Side-chain replacements in a minibinder against a NifX family protein

The target is a predicted Fe-Mo cluster-binding protein of the NifX family from Butyrivibrio.

Target sequence: MKNGAYRVAIASTDNHHVDQHFGRAESFLIVDVDSDGNYEEIEQRFVIPVCEGGYHNGEKLKKGAEGLLDCNFVLAAKIGNGARAELEERGIFAFEIPGRVDESLKKLDSLIKLLDEMNSSAQVSK

Starting binder sequence: SERLFREIKEIIEAMFREGLITRDVYEKALAMRRSLKEAGDILGAKNFHYFLVRAYKELRKRRQ

The two are predicted to dock like this:
């Protein structure tokens, strides 16, 4: 795996700012980031908020993570430890990077580029 | 906090000492740590720390 392309779910009310707590988000902006760090908005994905409605958090947490299985990363203003753990079991990593979506994605991409270098420098990844 | 930045440095050094990353990557990781520290970017440092913890675990698994 070497191309740097990945999918991000962004907790946003206006599709311009990373402004929502993961568990309270009613929708996610789904974007694809290419190897050059440019991104394309794919869809707005509507969800039942994980932390609202009075249901057991465990069941809602699993359903929330399952709705994002195509994503590699999540951006939110905040995310609780339980939600992080549920996403991590599915290979999804969440980061708290509030702010403008374009600026937050640049910060994320810097981390991903370093990860790619770590994987490559250790040895050829298969 | 100083503890957060110390932990970040310790993980990067462990990765290098264990041969999981090259010197070039080690220096780039330390540069990112320095940039975050100089900017006082605590949230960025928390994200970097979380990232490094996961990367360290994954790289160790792959060496097996």

All structures here are computed, and so are the effects on binding; none has been measured.

The first variant combines N47Y and F48Y in the binder's third helix, and predicted binding is reduced relative to the starting design. Binder N47 lies against target F95 and hydrogen bonds to the backbone of target E96. Tyrosine reaches more of the target and bonds to its R84, but gives up the backbone bond, while binder Y50 loses its bond to target E88. Position 48 keeps its partners, so the lost polar contacts are a plausible cost.

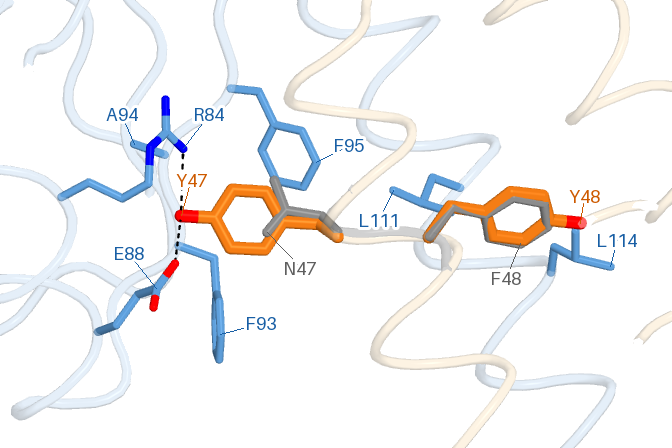
N47Y and F48Y near target R84, F95 and L111, with the old binder laid onto the new pose, old side chains gray, new ones orange and target residues blue. The close-ups each come from a single predicted structure, whose polar contacts are dashed; the description keeps to bonds found in a majority of the models.

With N47F and L52D, again made on the starting design, predicted affinity falls sharply. Phenylalanine meets target F95, L111 and L115, but its ring cannot supply the hydrogen bond to E96. The aspartate puts a charge at the edge of the target's nonpolar L115 and M118, where shedding water is probably costly. Either replacement could be responsible.

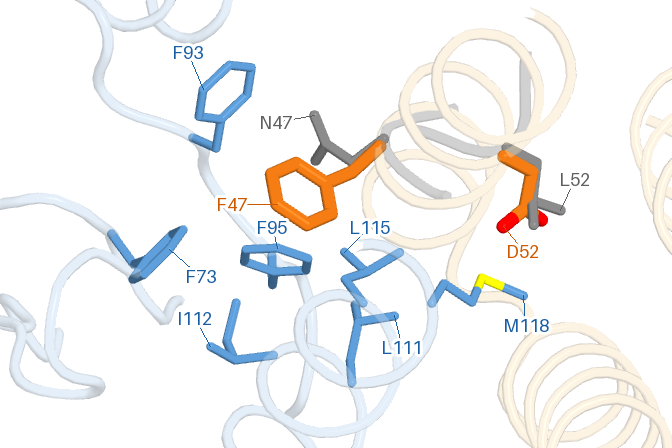
N47F and L52D near target F95, L111, L115 and M118, with the old binder laid onto the new pose.

Pairing F48L with R62D leaves predicted binding essentially unchanged. Leucine still touches target L111 but no longer L114, and the aspartate drops the arginine's hydrogen bond to target N119. Neither lost contact appears essential, and the starting design remains the running best.

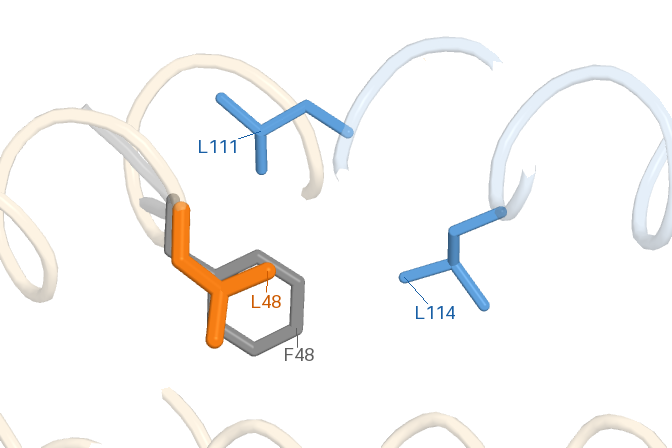
F48L beside target L111 and L114.

Next come E13D and F48Y, and predicted binding is improved, making this variant the running best. Position 13, in the binder's first helix, has no stable target contact before or after. Tyrosine 48 covers target L111 and L114 just as phenylalanine did, while binder F51 gains contact with target L114 and binder L59 with target M118. The third helix may settle a little differently, but the contacts do not reveal which replacement matters.

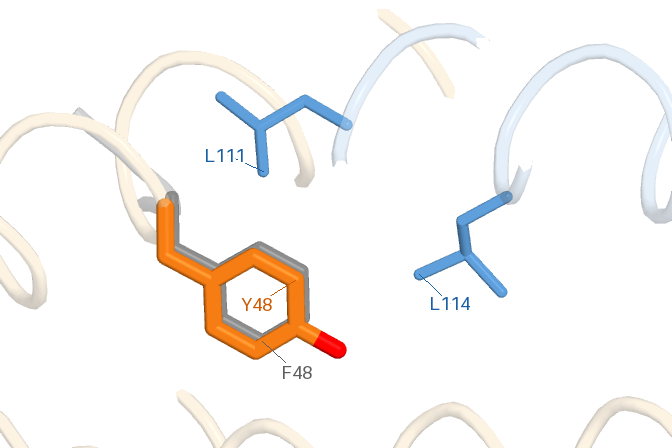
F48Y beside target L111 and L114.

Predicted affinity rises when K37R and A55V are added, and both are carried forward. Neither lysine nor arginine at 37, in the second helix, engages the target steadily. On the third helix, alanine 55 only grazes target L115 and M118, whereas the larger valine rests on M118, plausibly filling spare nonpolar space. Binder L52 also joins in against that methionine, and binder D41 gains a salt bridge to target K107, although some packing is lost elsewhere. The gain belongs to the pair.

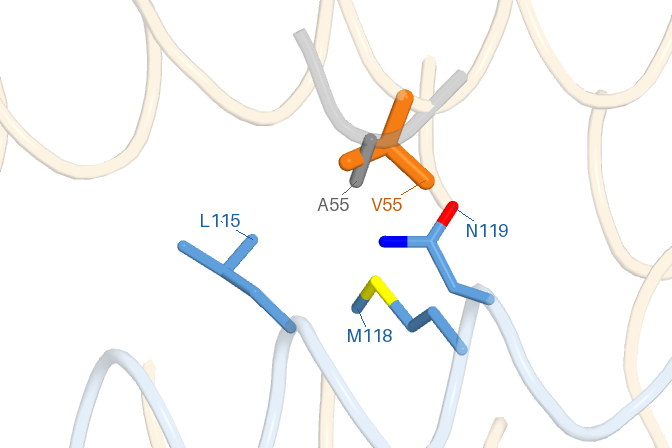
A55V with target L115, M118 and N119.

The variant with F51I and R54Y has greatly reduced predicted binding. In the running best, binder F51 sits among target F93, F95 and L115, and binder R54 forms a salt bridge with target E88. The variant cannot be placed reliably, so its contacts are unknown. A shorter, branched side chain may fit the aromatic patch poorly, and tyrosine cannot replace the positive charge.

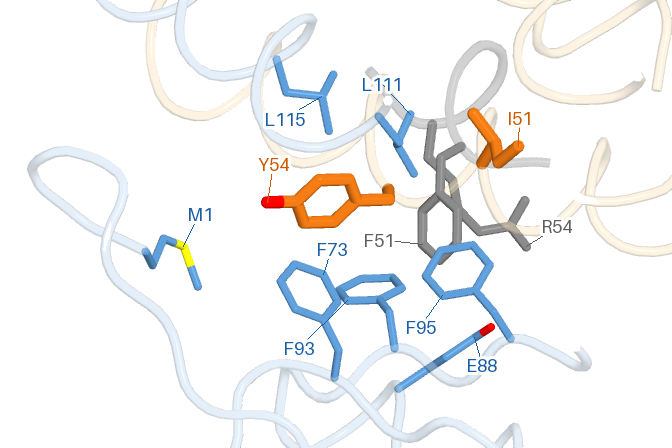
F51I and R54Y with target E88, F93, F95 and L115.

With Y50F and F51M, predicted affinity rises, and this becomes the running best. Removing the hydroxyl at 50 gives up a hydrogen bond to target E88, and the ring now lies against target R84 and F93. Methionine 51 keeps the phenylalanine's partners, target F93, F95 and L115. Its flexible, unbranched chain may fit that surface more comfortably, though this variant does not separate the two replacements.

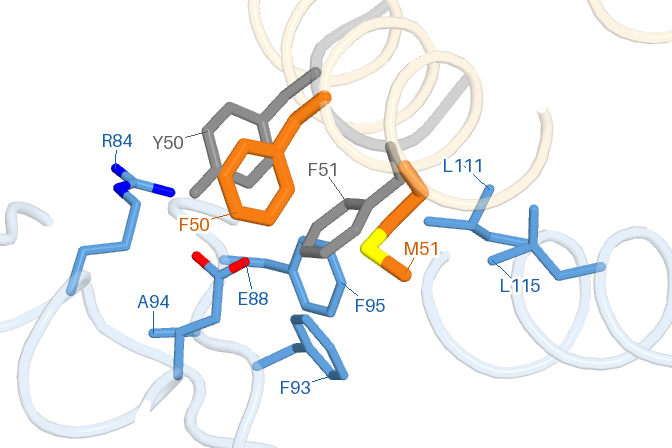
Y50F and F51M with target R84, E88, F93, F95 and L115.

Toward the end of the third helix, L59Y and R63E together reduce predicted binding. Both original residues only skim the target. The tyrosine adds a hydrogen bond to the backbone of target M118 and leans on A122, while the glutamate pairs with target K126. Meanwhile binder M51 shifts from target F93 and F95 to L111, and binder M32 loses that leucine. The new contacts at the edge seem to come at the expense of central packing.

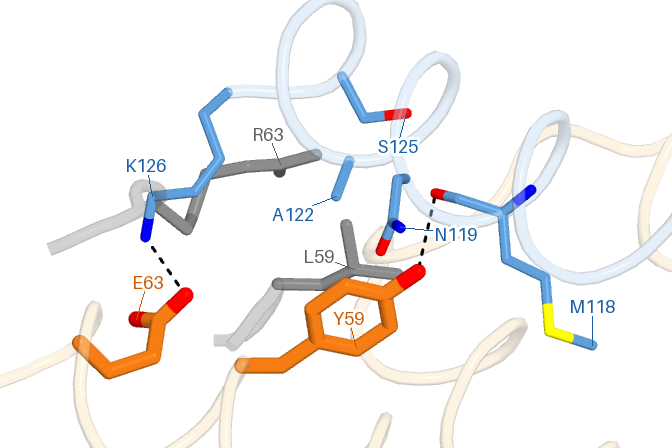
L59Y and R63E with target M118, A122 and K126.

Predicted affinity falls with L43P and R54K. Binder L43, early in the third helix, rests on target P98, whereas proline loses that contact and merely brushes target E96. Lysine 54 preserves the salt bridge to target E88 and the contact with F93, but packs less against the glutamate than arginine does. Binder F50 also leaves target R84. Thinner packing or proline's backbone restrictions could explain the result.

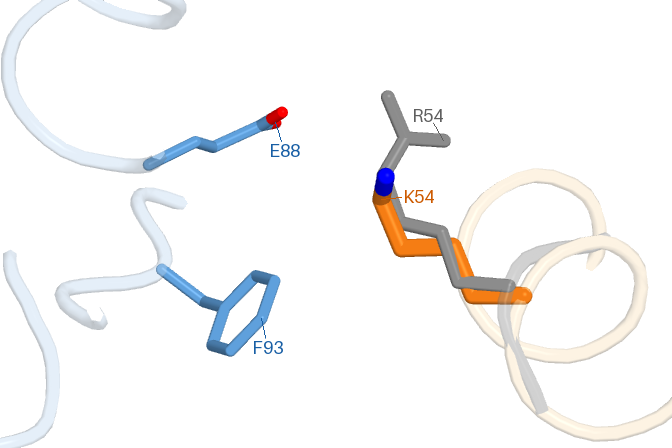
R54K beside target E88 and F93.

Combining T22P and F50Y leaves predicted binding about the same, so neither is kept. The proline, in the loop after the first helix, contacts target S121 as binder I21 lets go of it. Tyrosine 50 recovers the hydrogen bond to target E88 and adds contact with F95. That bond may do little more than repay the cost of taking its partners out of water.

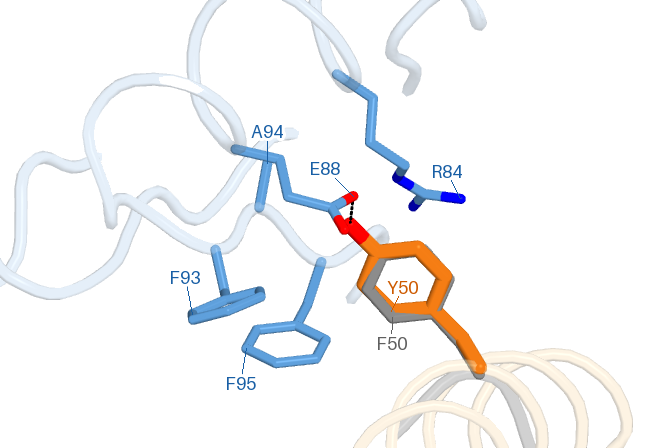
F50Y with target R84, E88, F93 and F95.

Y48F and F50Y restore two starting residues, and predicted affinity holds roughly level, leaving the running best in place. Either ring at 48 covers target L111 and L114. Tyrosine 50 bonds to target E88 and exchanges contact with F93 for F95. In this setting there is no evident preference for which binder ring carries the hydroxyl.

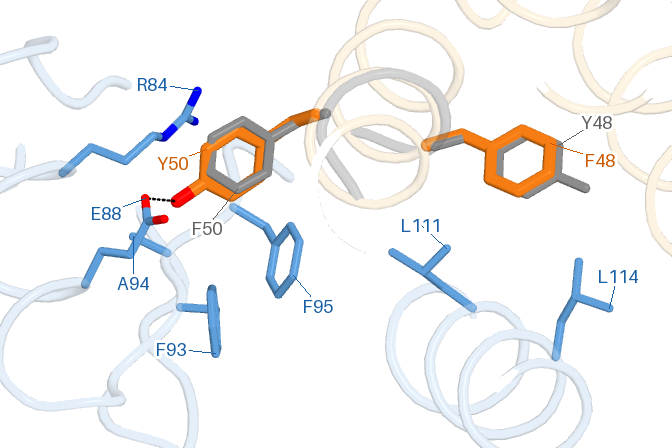
Y48F and F50Y with target R84, E88, F95, L111 and L114.

For M15W with L59N, predicted binding is strongly reduced. Tryptophan on the first helix still touches target M118, and asparagine 59 remains marginal, as the leucine was. However, binder V55 loses target M118 and binder M32 loses target L111, even as a backbone hydrogen bond appears between binder L20 and target A122. The bulky indole may crowd the side chains gathered around the target methionine.

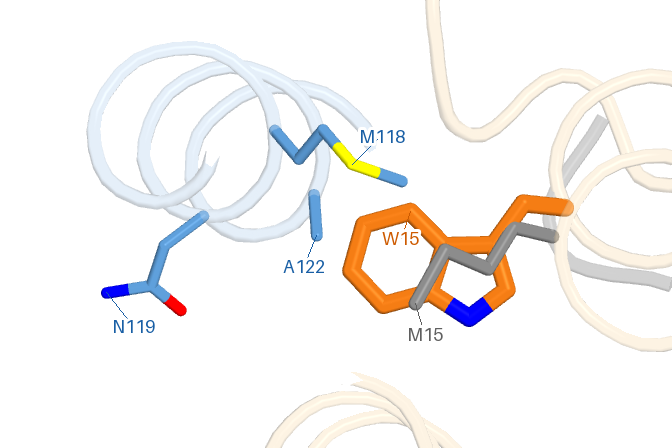
M15W with target M118, N119 and A122.

In the second helix, V25I and K28Y bring a steep fall in predicted affinity. Isoleucine keeps the valine's contacts with target E117 and M118 and extends to S121, which binder I21 loses. Tyrosine 28 lies on target L114, giving up the lysine's salt bridge to E117, and binder M32 again parts from target L111. Added nonpolar bulk seems a poor exchange for the charge pair and the existing fit.

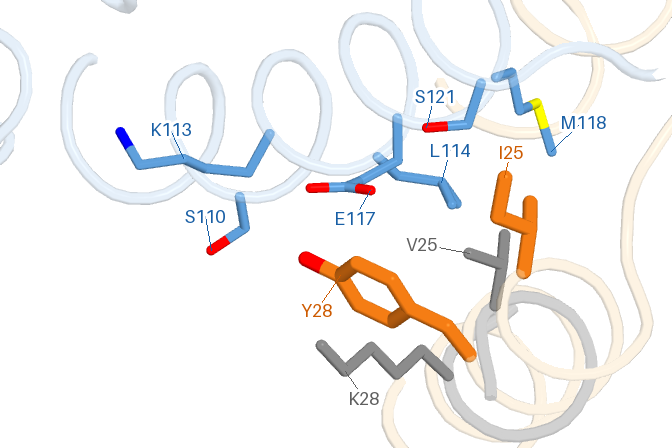
V25I and K28Y with target L114, E117, M118 and S121.

The replacements L20M and M32W reduce predicted binding. Binder loop position 20 stays at the fringe of the interface with either side chain. Binder M32 spans target S110, L111 and L114, but tryptophan reaches only S110 and L114. A rigid ring probably cannot follow the slender methionine in toward L111.

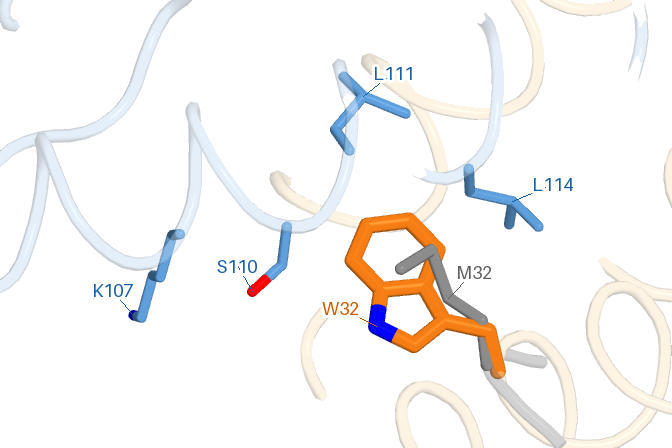
M32W with target S110, L111 and L114.

When D41E accompanies L59Y, predicted affinity falls a long way. The longer acid, in the loop before the third helix, keeps the salt bridge to target K107, and tyrosine 59 again bonds to the backbone of target M118. Much of the earlier L59Y rearrangement recurs: binder M51 leaves target F93 and gains L111, which binder M32 loses. The repetition suggests that a large ring at 59 shifts the binder, though the contacts do not explain why this fall is larger.

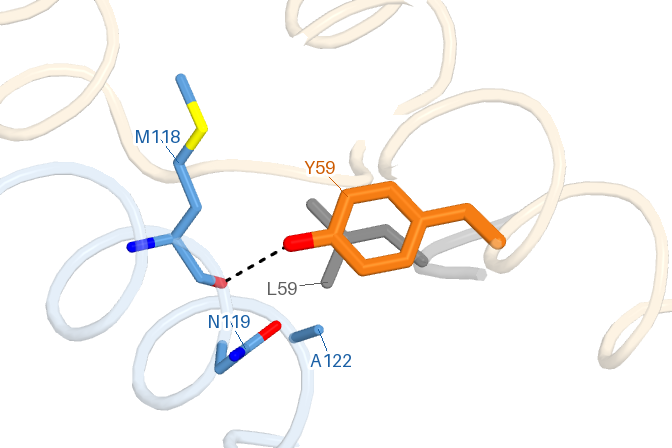
L59Y with target M118, N119 and A122.

Predicted binding is reduced by G19L together with L59Q. Leucine gives the binder's first loop a contact with target V124 that glycine lacks, and glutamine adds a hydrogen bond to the backbone of target M118. Only the contact between binder I21 and target S121 is lost, which hardly explains the outcome. The loop may need a backbone conformation that glycine adopts more easily.

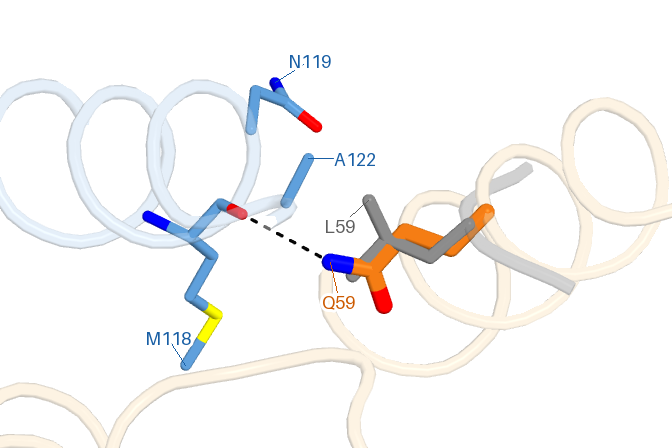
L59Q with target M118, N119 and A122.

With N47D and L52Y, predicted affinity falls heavily, and no trustworthy binding arrangement emerges. In the running best, binder N47 hydrogen bonds to the backbone of target E96, and binder L52 rests on target M118. Aspartate has nearly the shape of asparagine but lacks its amide donor and carries a charge, while tyrosine may be too large at 52. Both explanations are inferences from the old contacts.

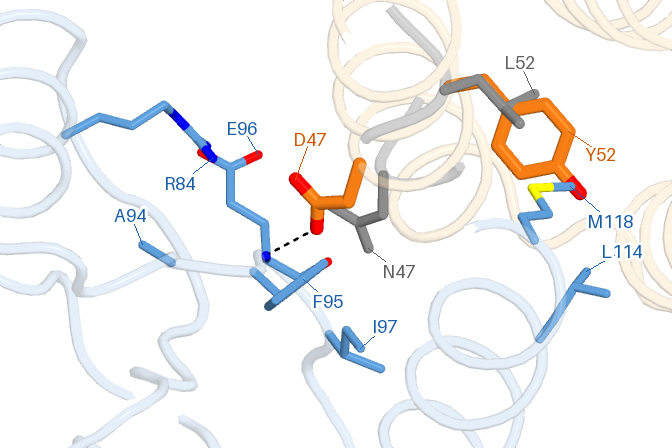
N47D and L52Y with target F95, E96, L114 and M118.

F50Y paired with R63N leaves predicted binding effectively unchanged, and the variant is not adopted. Tyrosine again adds the bond to target E88 and contact with F95. Position 63 goes from grazing target S125 to having no persistent partner, and binder R62 gains a hydrogen bond to target N119. The extra polar contacts bring no clear benefit.

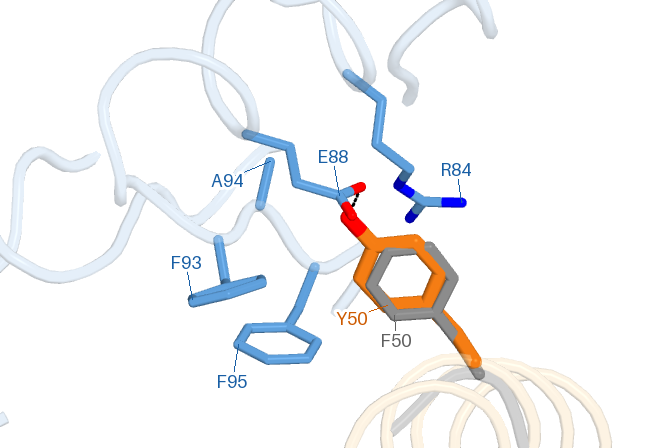
F50Y among target R84, E88, F93 and F95.

The best design overall is therefore the one produced by Y50F and F51M, which also carries E13D, K37R, F48Y and A55V. Its predicted binding is greatly improved over the start, and its interface is modeled with confidence.

Final binder sequence: SERLFREIKEIIDAMFREGLITRDVYEKALAMRRSLREAGDILGAKNYHFMLVRVYKELRKRRQ

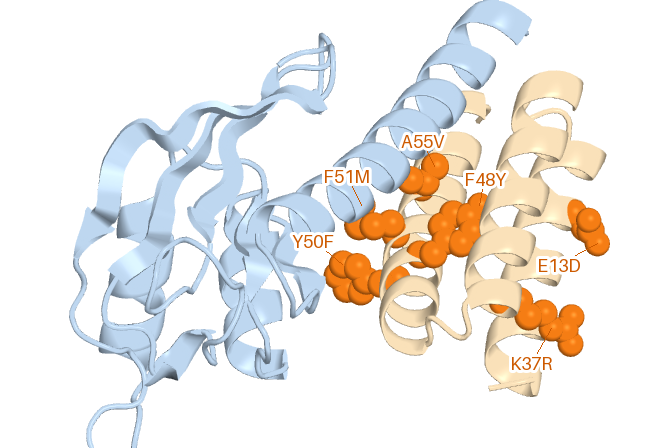
The whole final complex, with the target pale blue, the binder pale orange and side chains that differ from the start as orange spheres.

The predictions favor a binder that lays closely fitting nonpolar side chains over the target's helical L111, L114, L115 and M118 and its strand residues F93 and F95. Flexible methionines suit binder positions 32 and 51, and every variant that loses the contact between binder M32 and target L111 has lower predicted affinity. Phenylalanine or tyrosine serves at 48 and 50. Target M118 is best surrounded by moderately sized side chains, here binder M15, I21, V25, L52 and V55, while binder L43 covers target P98.

Around this core, the favored design keeps an asparagine at 47 to bond with the backbone of target E96, along with three salt bridges: binder K28 to target E117, binder D41 to target K107 and binder R54 to target E88. Since replacements always come in pairs, the evidence against any single one is tentative. Still, the predictions disfavor variants with bulky rings at 15, 28, 32 or 59, polar amides at 59, or replacements of binder N47, L52 or R54. They consistently prefer preserving the central packing to gaining hydrogen bonds at the edge of the interface.